User: The target is TusB, a sulfurtransferase complex subunit from Alcanivoracaceae.

Target sequence: MLHLIAFETLDAPLAEACLALYRDGDVCVFADGGALVAAAFPLRGPGYVLEGAAPARPPAGLETIDHDRFVALMAEHGPVTSWYP

Starting minibinder, 93 residues: RSPAEAAAEEVRERLPDAEYAILARIDGRPLYLYAPAPGLPPPPEPEDGALSELVRLRGETVYFRFDPDTWVLDASADPDRPPPAHLFARLRR

Predicted structure:
Amino acid sequence: MLHLIAFETLDAPLAEACLALYRDGDVCVFADGGALVAAAFPLRGPGYVLEGAAPARPPAGLETIDHDRFVALMAEHGPVTSWYP
Amino acid sequence: RSPAEAAAEEVRERLPDAEYAILARIDGRPLYLYAPAPGLPPPPEPEDGALSELVRLRGETVYFRFDPDTWVLDASADPDRPPPAHLFARLRR
Repeated sequence: MLHLIAFETLDAPLAEACLALYRDGDVCVFADGGALVAAAFPLRGPGYVLEGAAPARPPAGLETIDHDRFVALMAEHGPVTSWYP
Repeated sequence: RSPAEAAAEEVRERLPDAEYAILARIDGRPLYLYAPAPGLPPPPEPEDGALSELVRLRGETVYFRFDPDTWVLDASADPDRPPPAHLFARLRR
């Protein structure tokens, strides 16, 4: 399963639902405001930052990917979930 | 079984203790995963080809919506917020 993450903190209701659904080996892509939570997210699988995320800094040392790579990940790791506030 | 049904079943398997109802209509057939928990409103009847889910987790309501054009399960705290179409514009079959 791939999680597209745009919530900015782990203490929001959306983040609680995401973490409850999240399992070992799931892929996370942090987009837009989600770049702010990427360093704190308790990853147990691959994690990426989508180019153009705001702020455009990868604080967790995660790879920045472009949109074409993002589409490839979605095709490879479905089902896809989207977590936008 | 449709991709929407498969995605909904995986969510149910991962969240067995969640208080939610999953409601979809695919090819004129309703899909349900749970009976509504006490204190949750009954879900609205979905239109054909759409998926609407109501999830309450730890007293909060989160809506899951399956997009039949992108096959993405979109979670939101606001059921009236449109999905982030700019991220999925190039997604196809």

What is the site like?

Model: The binder pairs a strand with the target's Val80 to Ser82 stretch, with flanking contacts around target Leu21 and Met74. All structures and outcomes here are computed, with each effect judged from a predicted interface rather than measured.

User: Every replacement I name is in the binder. Would you expect Arg14 to Leu, Ala77 to Leu and Arg81 to Met to help it engage the target?

Model: No, they should hinder engagement, and no reliable pose is predicted. Arg14 forms a salt bridge with target Asp26, Arg81 hydrogen-bonds to the backbone of target Tyr84, and Ala77 grazes target Leu14. Losing the arginines' polar bonds may be the cost.

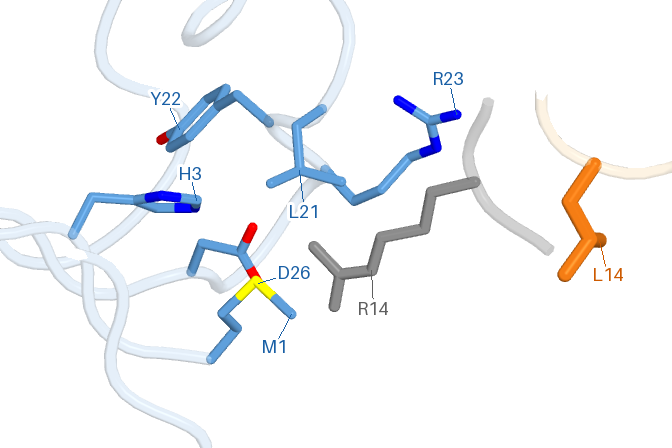
Arg14 to Leu on the earlier pose, near target Leu21, Arg23 and Asp26, with the old side chain gray, the new orange and target residues blue. These views use one predicted model apiece and draw its polar contacts as dashes; the text follows the consensus of the predictions, so the two can differ.

User: How would you categorise the effect on affinity of Glu10 to Leu with Asp74 to Gly?

Model: Affinity-reducing, by prediction, with the placement uncertain. Glu10 rests against target Met1 and Pro79, while Asp74 hydrogen-bonds to target Ser82. Glycine has no side chain and might loosen the pairing strand.

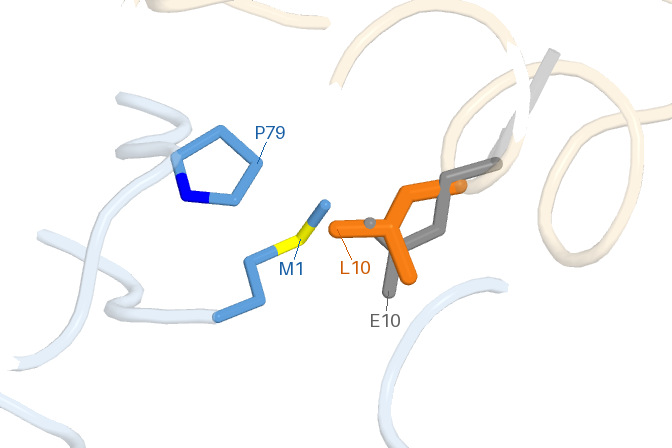
Glu10 to Leu, beside target Met1 and Pro79.

User: Do Arg14 to Lys, Arg81 to Met and Phe88 to Tyr make this a weaker binder?

Model: Yes, predicted weaker, with no dependable pose. Lysine keeps the charge but may not reproduce arginine's hydrogen bonds, and tyrosine adds a hydroxyl where Phe88 meets target Leu4.

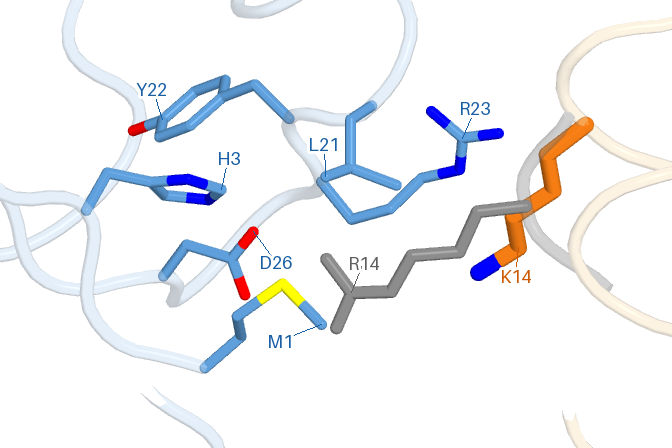
Arg14 to Lys on the earlier pose, near target Leu21 and Asp26.

User: Should Leu57 to Asn, Val62 to Asn and Leu87 to Val help engagement?

Model: No, they are expected to hinder it, and the docking is unclear. Leu57 touches target Ala17, Val62 skims the same helix, and Leu87 meets target Tyr84. Polar asparagines probably suit that nonpolar helix face poorly.

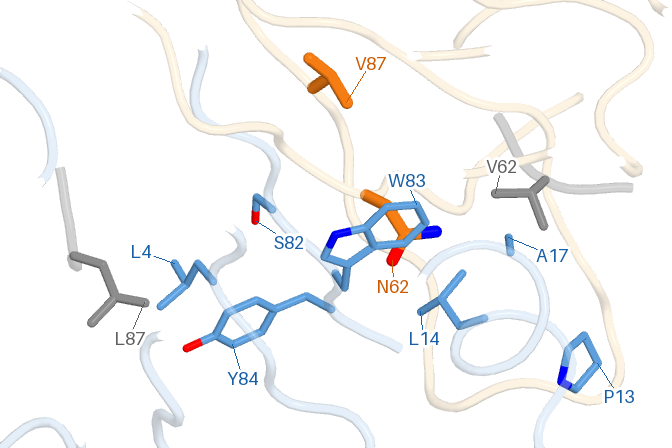
Leu87 to Val and Val62 to Asn on the earlier pose, near target Tyr84 and Ala17.

User: How would you classify Arg14 to Val with Glu60 to Ile?

Model: As affinity-reducing in a prediction too uncertain to show new contacts. Valine cannot make Arg14's salt bridge, though changing Glu60, which lies against target Pro13, may also matter.

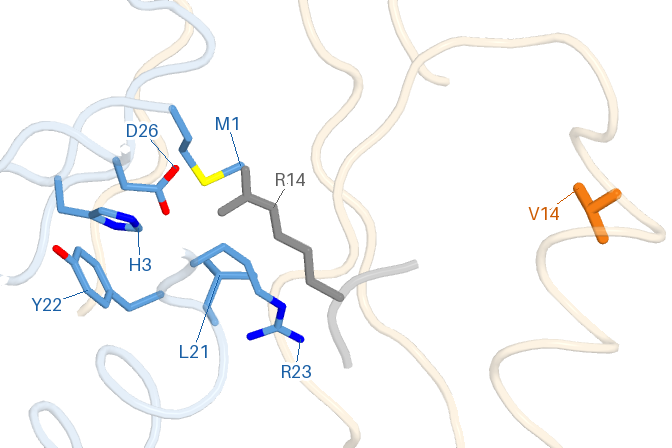
Arg14 to Val on the earlier pose, near target Arg23 and Asp26.

User: Do Phe64 to Ile and Val72 to Leu weaken binding?

Model: Yes, predicted binding is weaker, without a settled pose. Phe64 sits against target Trp83 and Val72 against target Val80. Both stay hydrophobic, which suggests that shape matters here.

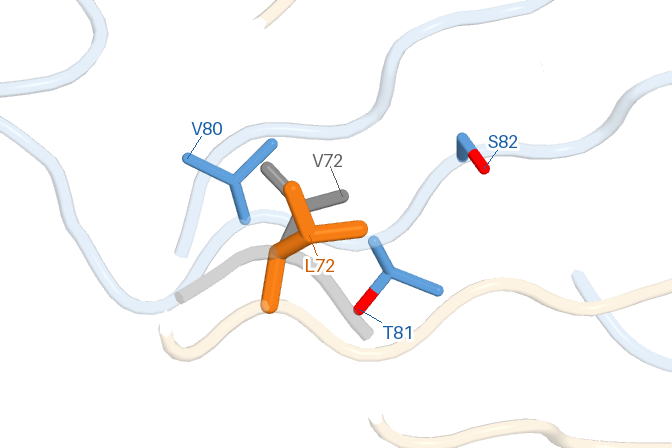
Val72 to Leu, beside target Val80, Thr81 and Ser82.

User: Would Glu10 to Val, Ala75 to Met and Pro84 to Tyr help?

Model: No, they should hinder engagement, and the modelled complex is unreliable. Ala75 nestles against target Trp83 and Pro84 against target Tyr84, so larger side chains might crowd the strand pairing.

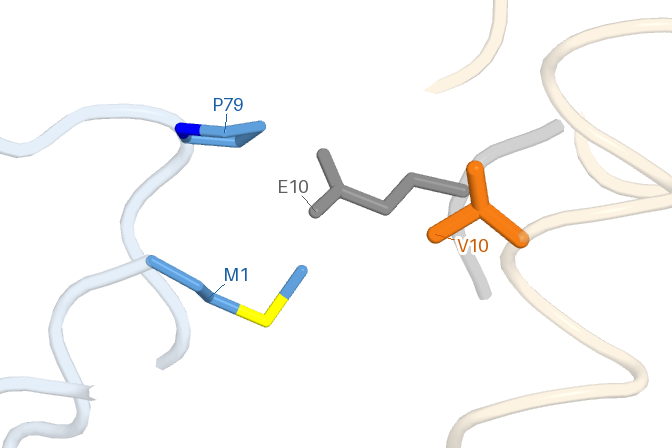
Glu10 to Val on the earlier pose, near target Met1 and Pro79.

User: Categorise Val11 to Phe, Ala77 to Phe and Pro84 to Trp.

Model: Predicted to be affinity-reducing, with no convincing placement. Val11 already reaches target Leu21, and these compact residues may sit where aromatic rings cannot fit.

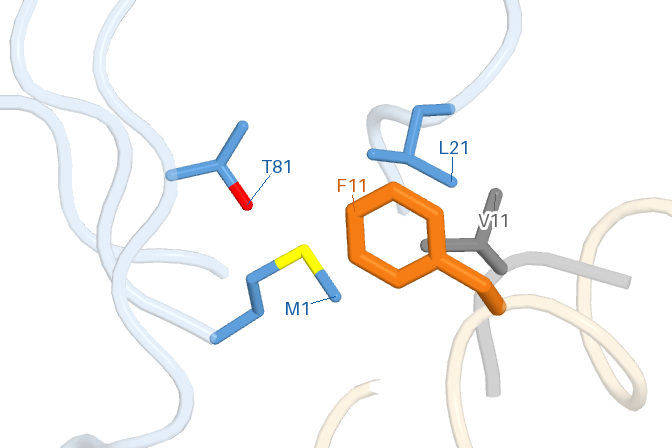
Val11 to Phe, beside target Met1, Leu21 and Thr81.

User: Is the binder weaker with Ala75 to Lys and Phe88 to Leu?

Model: Yes, it is predicted to be, and its position is unresolved. Lysine brings length and charge to where Ala75 pairs with target Ser82, while leucine may cover target Leu4 less well.

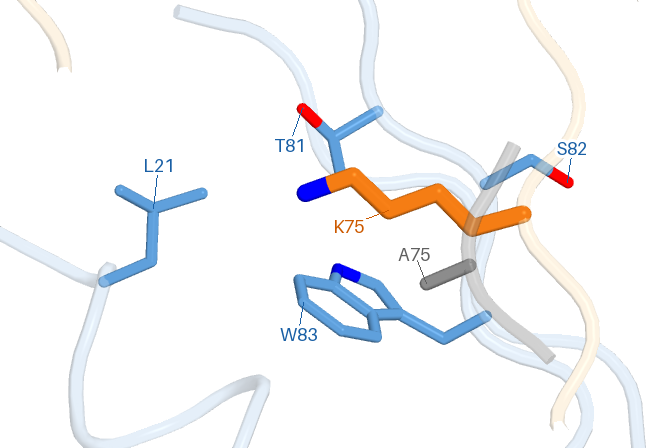
Ala75 to Lys, beside target Ser82 and Trp83.

User: Would you expect Glu53 to Met and Leu87 to Arg to help?

Model: Yes, they are predicted to help greatly, and both carry forward in the best design so far. Where Leu87 touches target Tyr84, Arg87 lies along target Leu4 and Leu50 and forms a salt bridge with target Asp32. Its long stem and charged tip seem suited to that mixed patch. Position 53 has no lasting target contact either way, so arginine is the likelier cause, though this round does not isolate it.

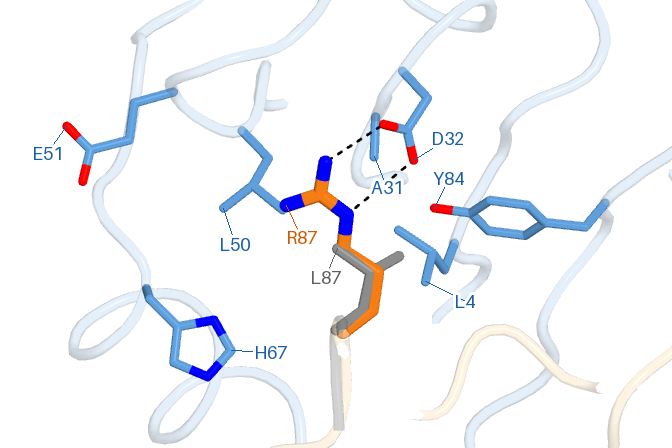
Leu87 to Arg, among target Leu4, Asp32, Leu50 and Tyr84.

User: On that design, categorise Arg81 to Phe, Ala89 to Gln and Arg90 to His.

Model: Strongly affinity-reducing, as modelled. Arg81's hydrogen bond to target Tyr84, Ala89's backbone bond to target His67 and Arg90's salt bridge with target Asp68 all go. Of the new residues, only His90 even brushes the target.

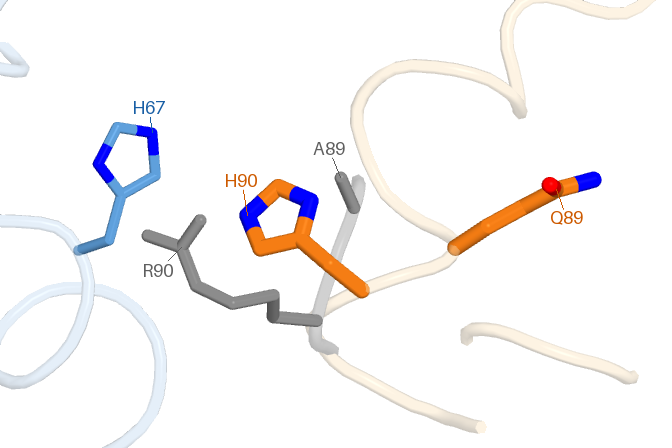
Arg90 to His and Ala89 to Gln near target His67, with the old binder on the new pose.

User: Do Arg14 to His, Leu15 to Lys and Arg90 to Pro weaken binding?

Model: Yes, it is predicted to be far weaker, with no trustworthy pose. Both arginines make salt bridges, and Leu15 covers target Ala20 and Leu21, a nonpolar patch where lysine probably fits poorly.

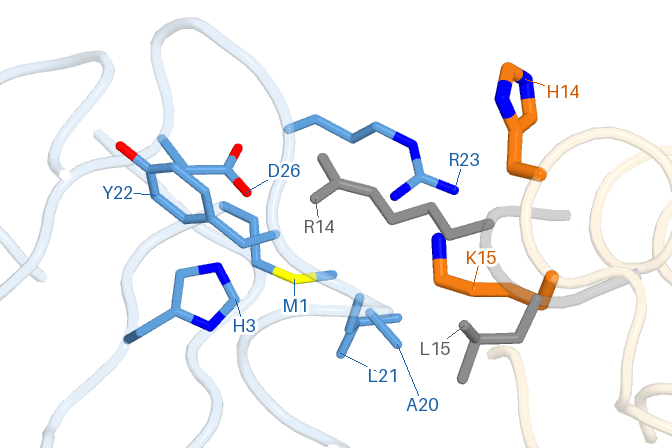
Arg14 to His and Leu15 to Lys on the earlier pose, near target Ala20, Leu21 and Asp26.

User: Should Glu10 to Thr and Leu91 to Asp help engagement?

Model: No, they are expected to hinder it. Thr10 keeps target Met1 but loses target Pro79. Asp91 gives up leucine's contact with target Met74, plausibly because a charge suits that greasy surface badly, and binder Arg90 loses its salt bridge.

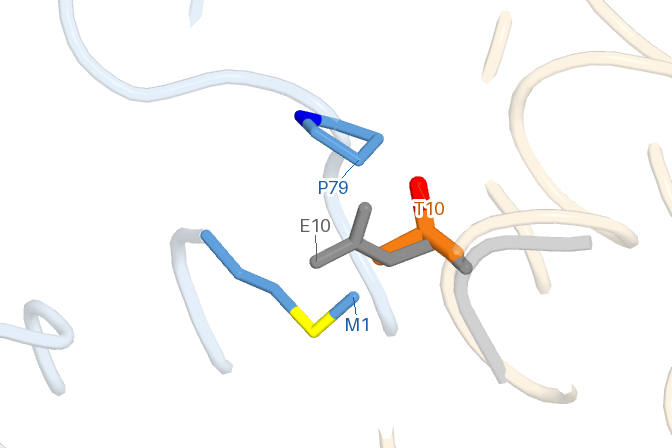
Glu10 to Thr, beside target Met1 and Pro79.

User: Categorise Glu10 to Ala, Glu60 to Arg and Asp74 to Ser.

Model: Roughly affinity-neutral in the prediction, so they are not kept. Arg60 trades contact with target Pro13 for a salt bridge with target Glu16. That may offset Ala10's thinner packing and Ser74's loss of the hydrogen bond to target Ser82.

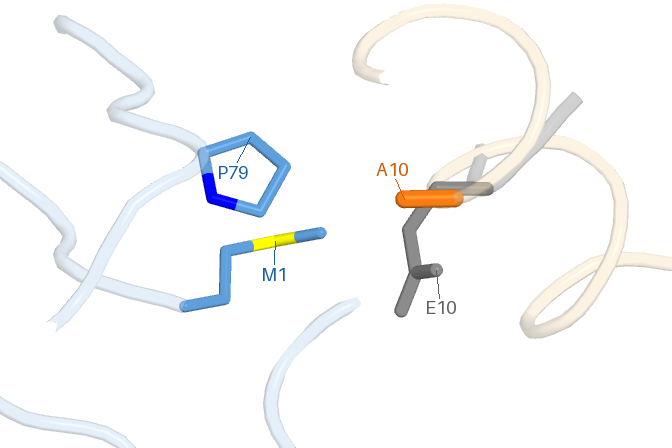
Glu10 to Ala, beside target Met1 and Pro79.

User: Do Phe64 to Trp, Asp74 to Asn and Ala89 to Ser make a weaker binder?

Model: Yes, weaker as computed. Trp64 adds target Leu21 and Thr81 to its contacts, and Asn74 keeps the bond to target Ser82, but Ser89 loses target His67. The contacts do not settle which replacement is responsible.

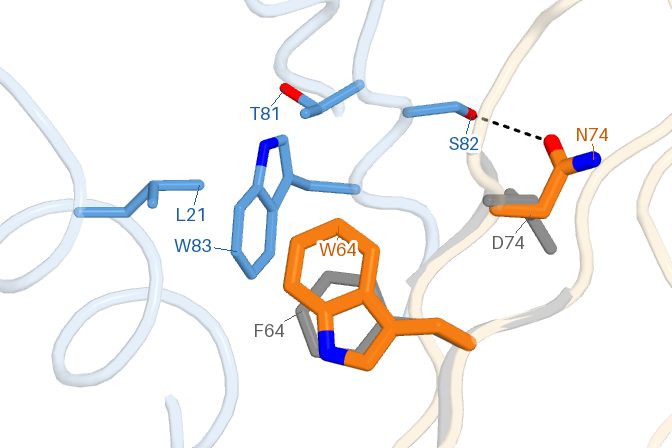
Phe64 to Trp and Asp74 to Asn, beside target Leu21, Ser82 and Trp83.

User: Would Val11 to Ala and Ala75 to Asp help?

Model: No, they should hinder engagement severely, and no credible pose is predicted. Alanine offers target Leu21 less surface, and aspartate may bury a charge against target Trp83.

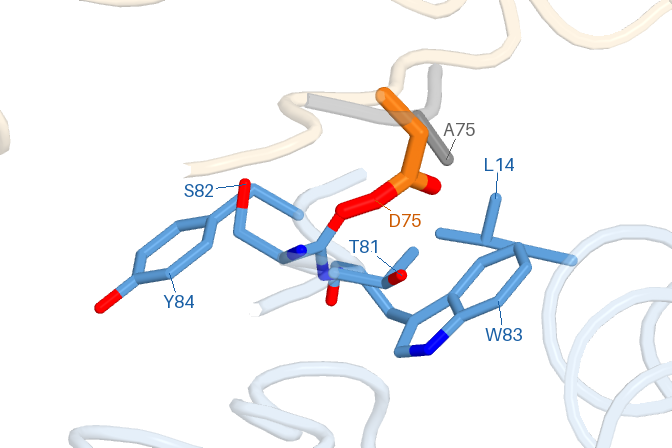
Ala75 to Asp, beside target Ser82, Trp83 and Tyr84.

User: Which category fits Arg87 to Thr with Ala89 to Val?

Model: Affinity-reducing, by a large predicted margin. Thr87 lacks arginine's contacts with target Leu4, Leu50 and Asp32, presumably being too short and uncharged. Val89 also loses the bond to target His67, so either could contribute.

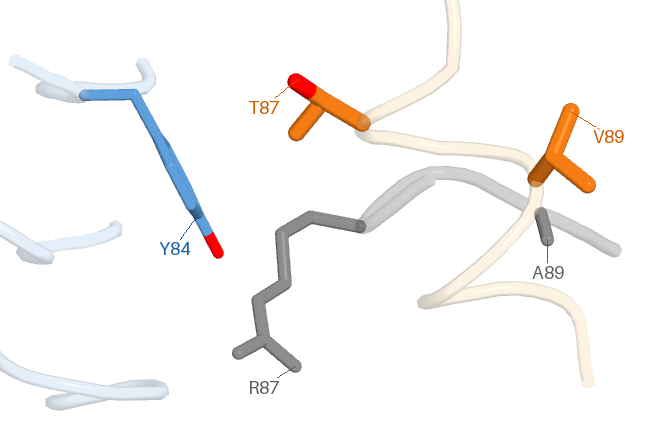
Arg87 to Thr and Ala89 to Val with target Tyr84, the old binder laid on the new pose.

User: Does Ala89 to Val with Leu91 to Ile weaken binding?

Model: Yes, predicted binding is much weaker. Ile91 still touches target Met74, but Val89 again loses target His67, while binder Arg87 loses its packing and binder Arg90 its salt bridge. Branching close to the backbone may reshape this loop.

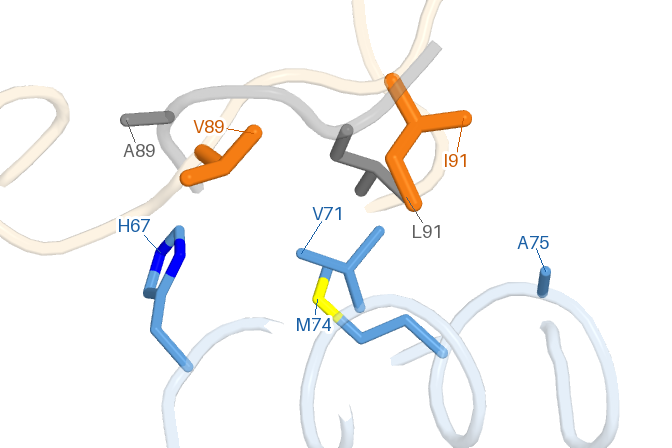
Leu91 to Ile and Ala89 to Val, near target His67 and Met74.

User: Would you expect Ala21 to Gly, Tyr34 to Glu and Asp74 to His to help?

Model: Yes, they are predicted to help, giving a new best design so far. His74 keeps the hydrogen bond to target Ser82, and binder Ala75 gains a backbone bond to target Tyr84, although binder Arg14 and Arg81 lose some contacts. Binder positions 21 and 34 make no lasting target contact before or after. Longer strand pairing may explain the gain, but no single replacement can be credited.

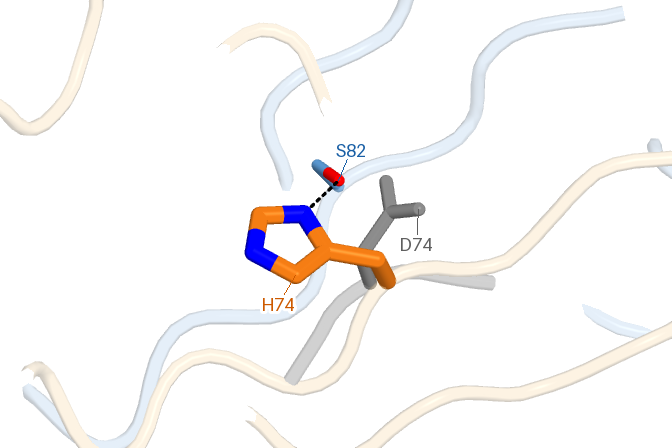
Asp74 to His, beside target Ser82.

User: Which design is best overall?

Model: The one carrying Ala21 to Gly, Tyr34 to Glu, Glu53 to Met, Asp74 to His and Leu87 to Arg. It is predicted to be far better than the start, with a confidently modelled interface.

Its sequence: RSPAEAAAEEVRERLPDAEYGILARIDGRPLYLEAPAPGLPPPPEPEDGALSMLVRLRGETVYFRFDPDTWVLHASADPDRPPPAHRFARLRR

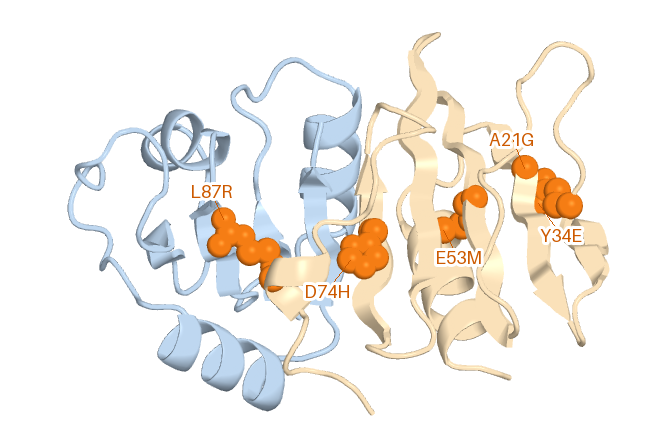
The final complex, with the target pale blue, the binder pale orange and side chains that differ from the start as orange spheres.

User: What does this target want from a binder?

Model: The predictions favor a strand, binder positions 73 to 75, whose backbone pairs with target Val80, Ser82 and Tyr84. They favor a small alanine at 75, while 74 seems more tolerant. Around it go hydrophobic side chains: binder Val11 and Leu15 on target Leu21, binder Leu57 on target Ala17, binder Phe64 on target Trp83, and binder Phe88 and Leu91 on target Met74.

They also favor arginines at binder position 14, near target Leu21, at 87, reaching target Asp32, and at 90, facing target Asp68, with alanine kept at 89.

Because the replacements come in groups, the warnings are inferences. The predictions disfavor bulk or charge at binder position 75, polar residues on the hydrophobic contacts, removal of those arginines, and larger side chains at 89.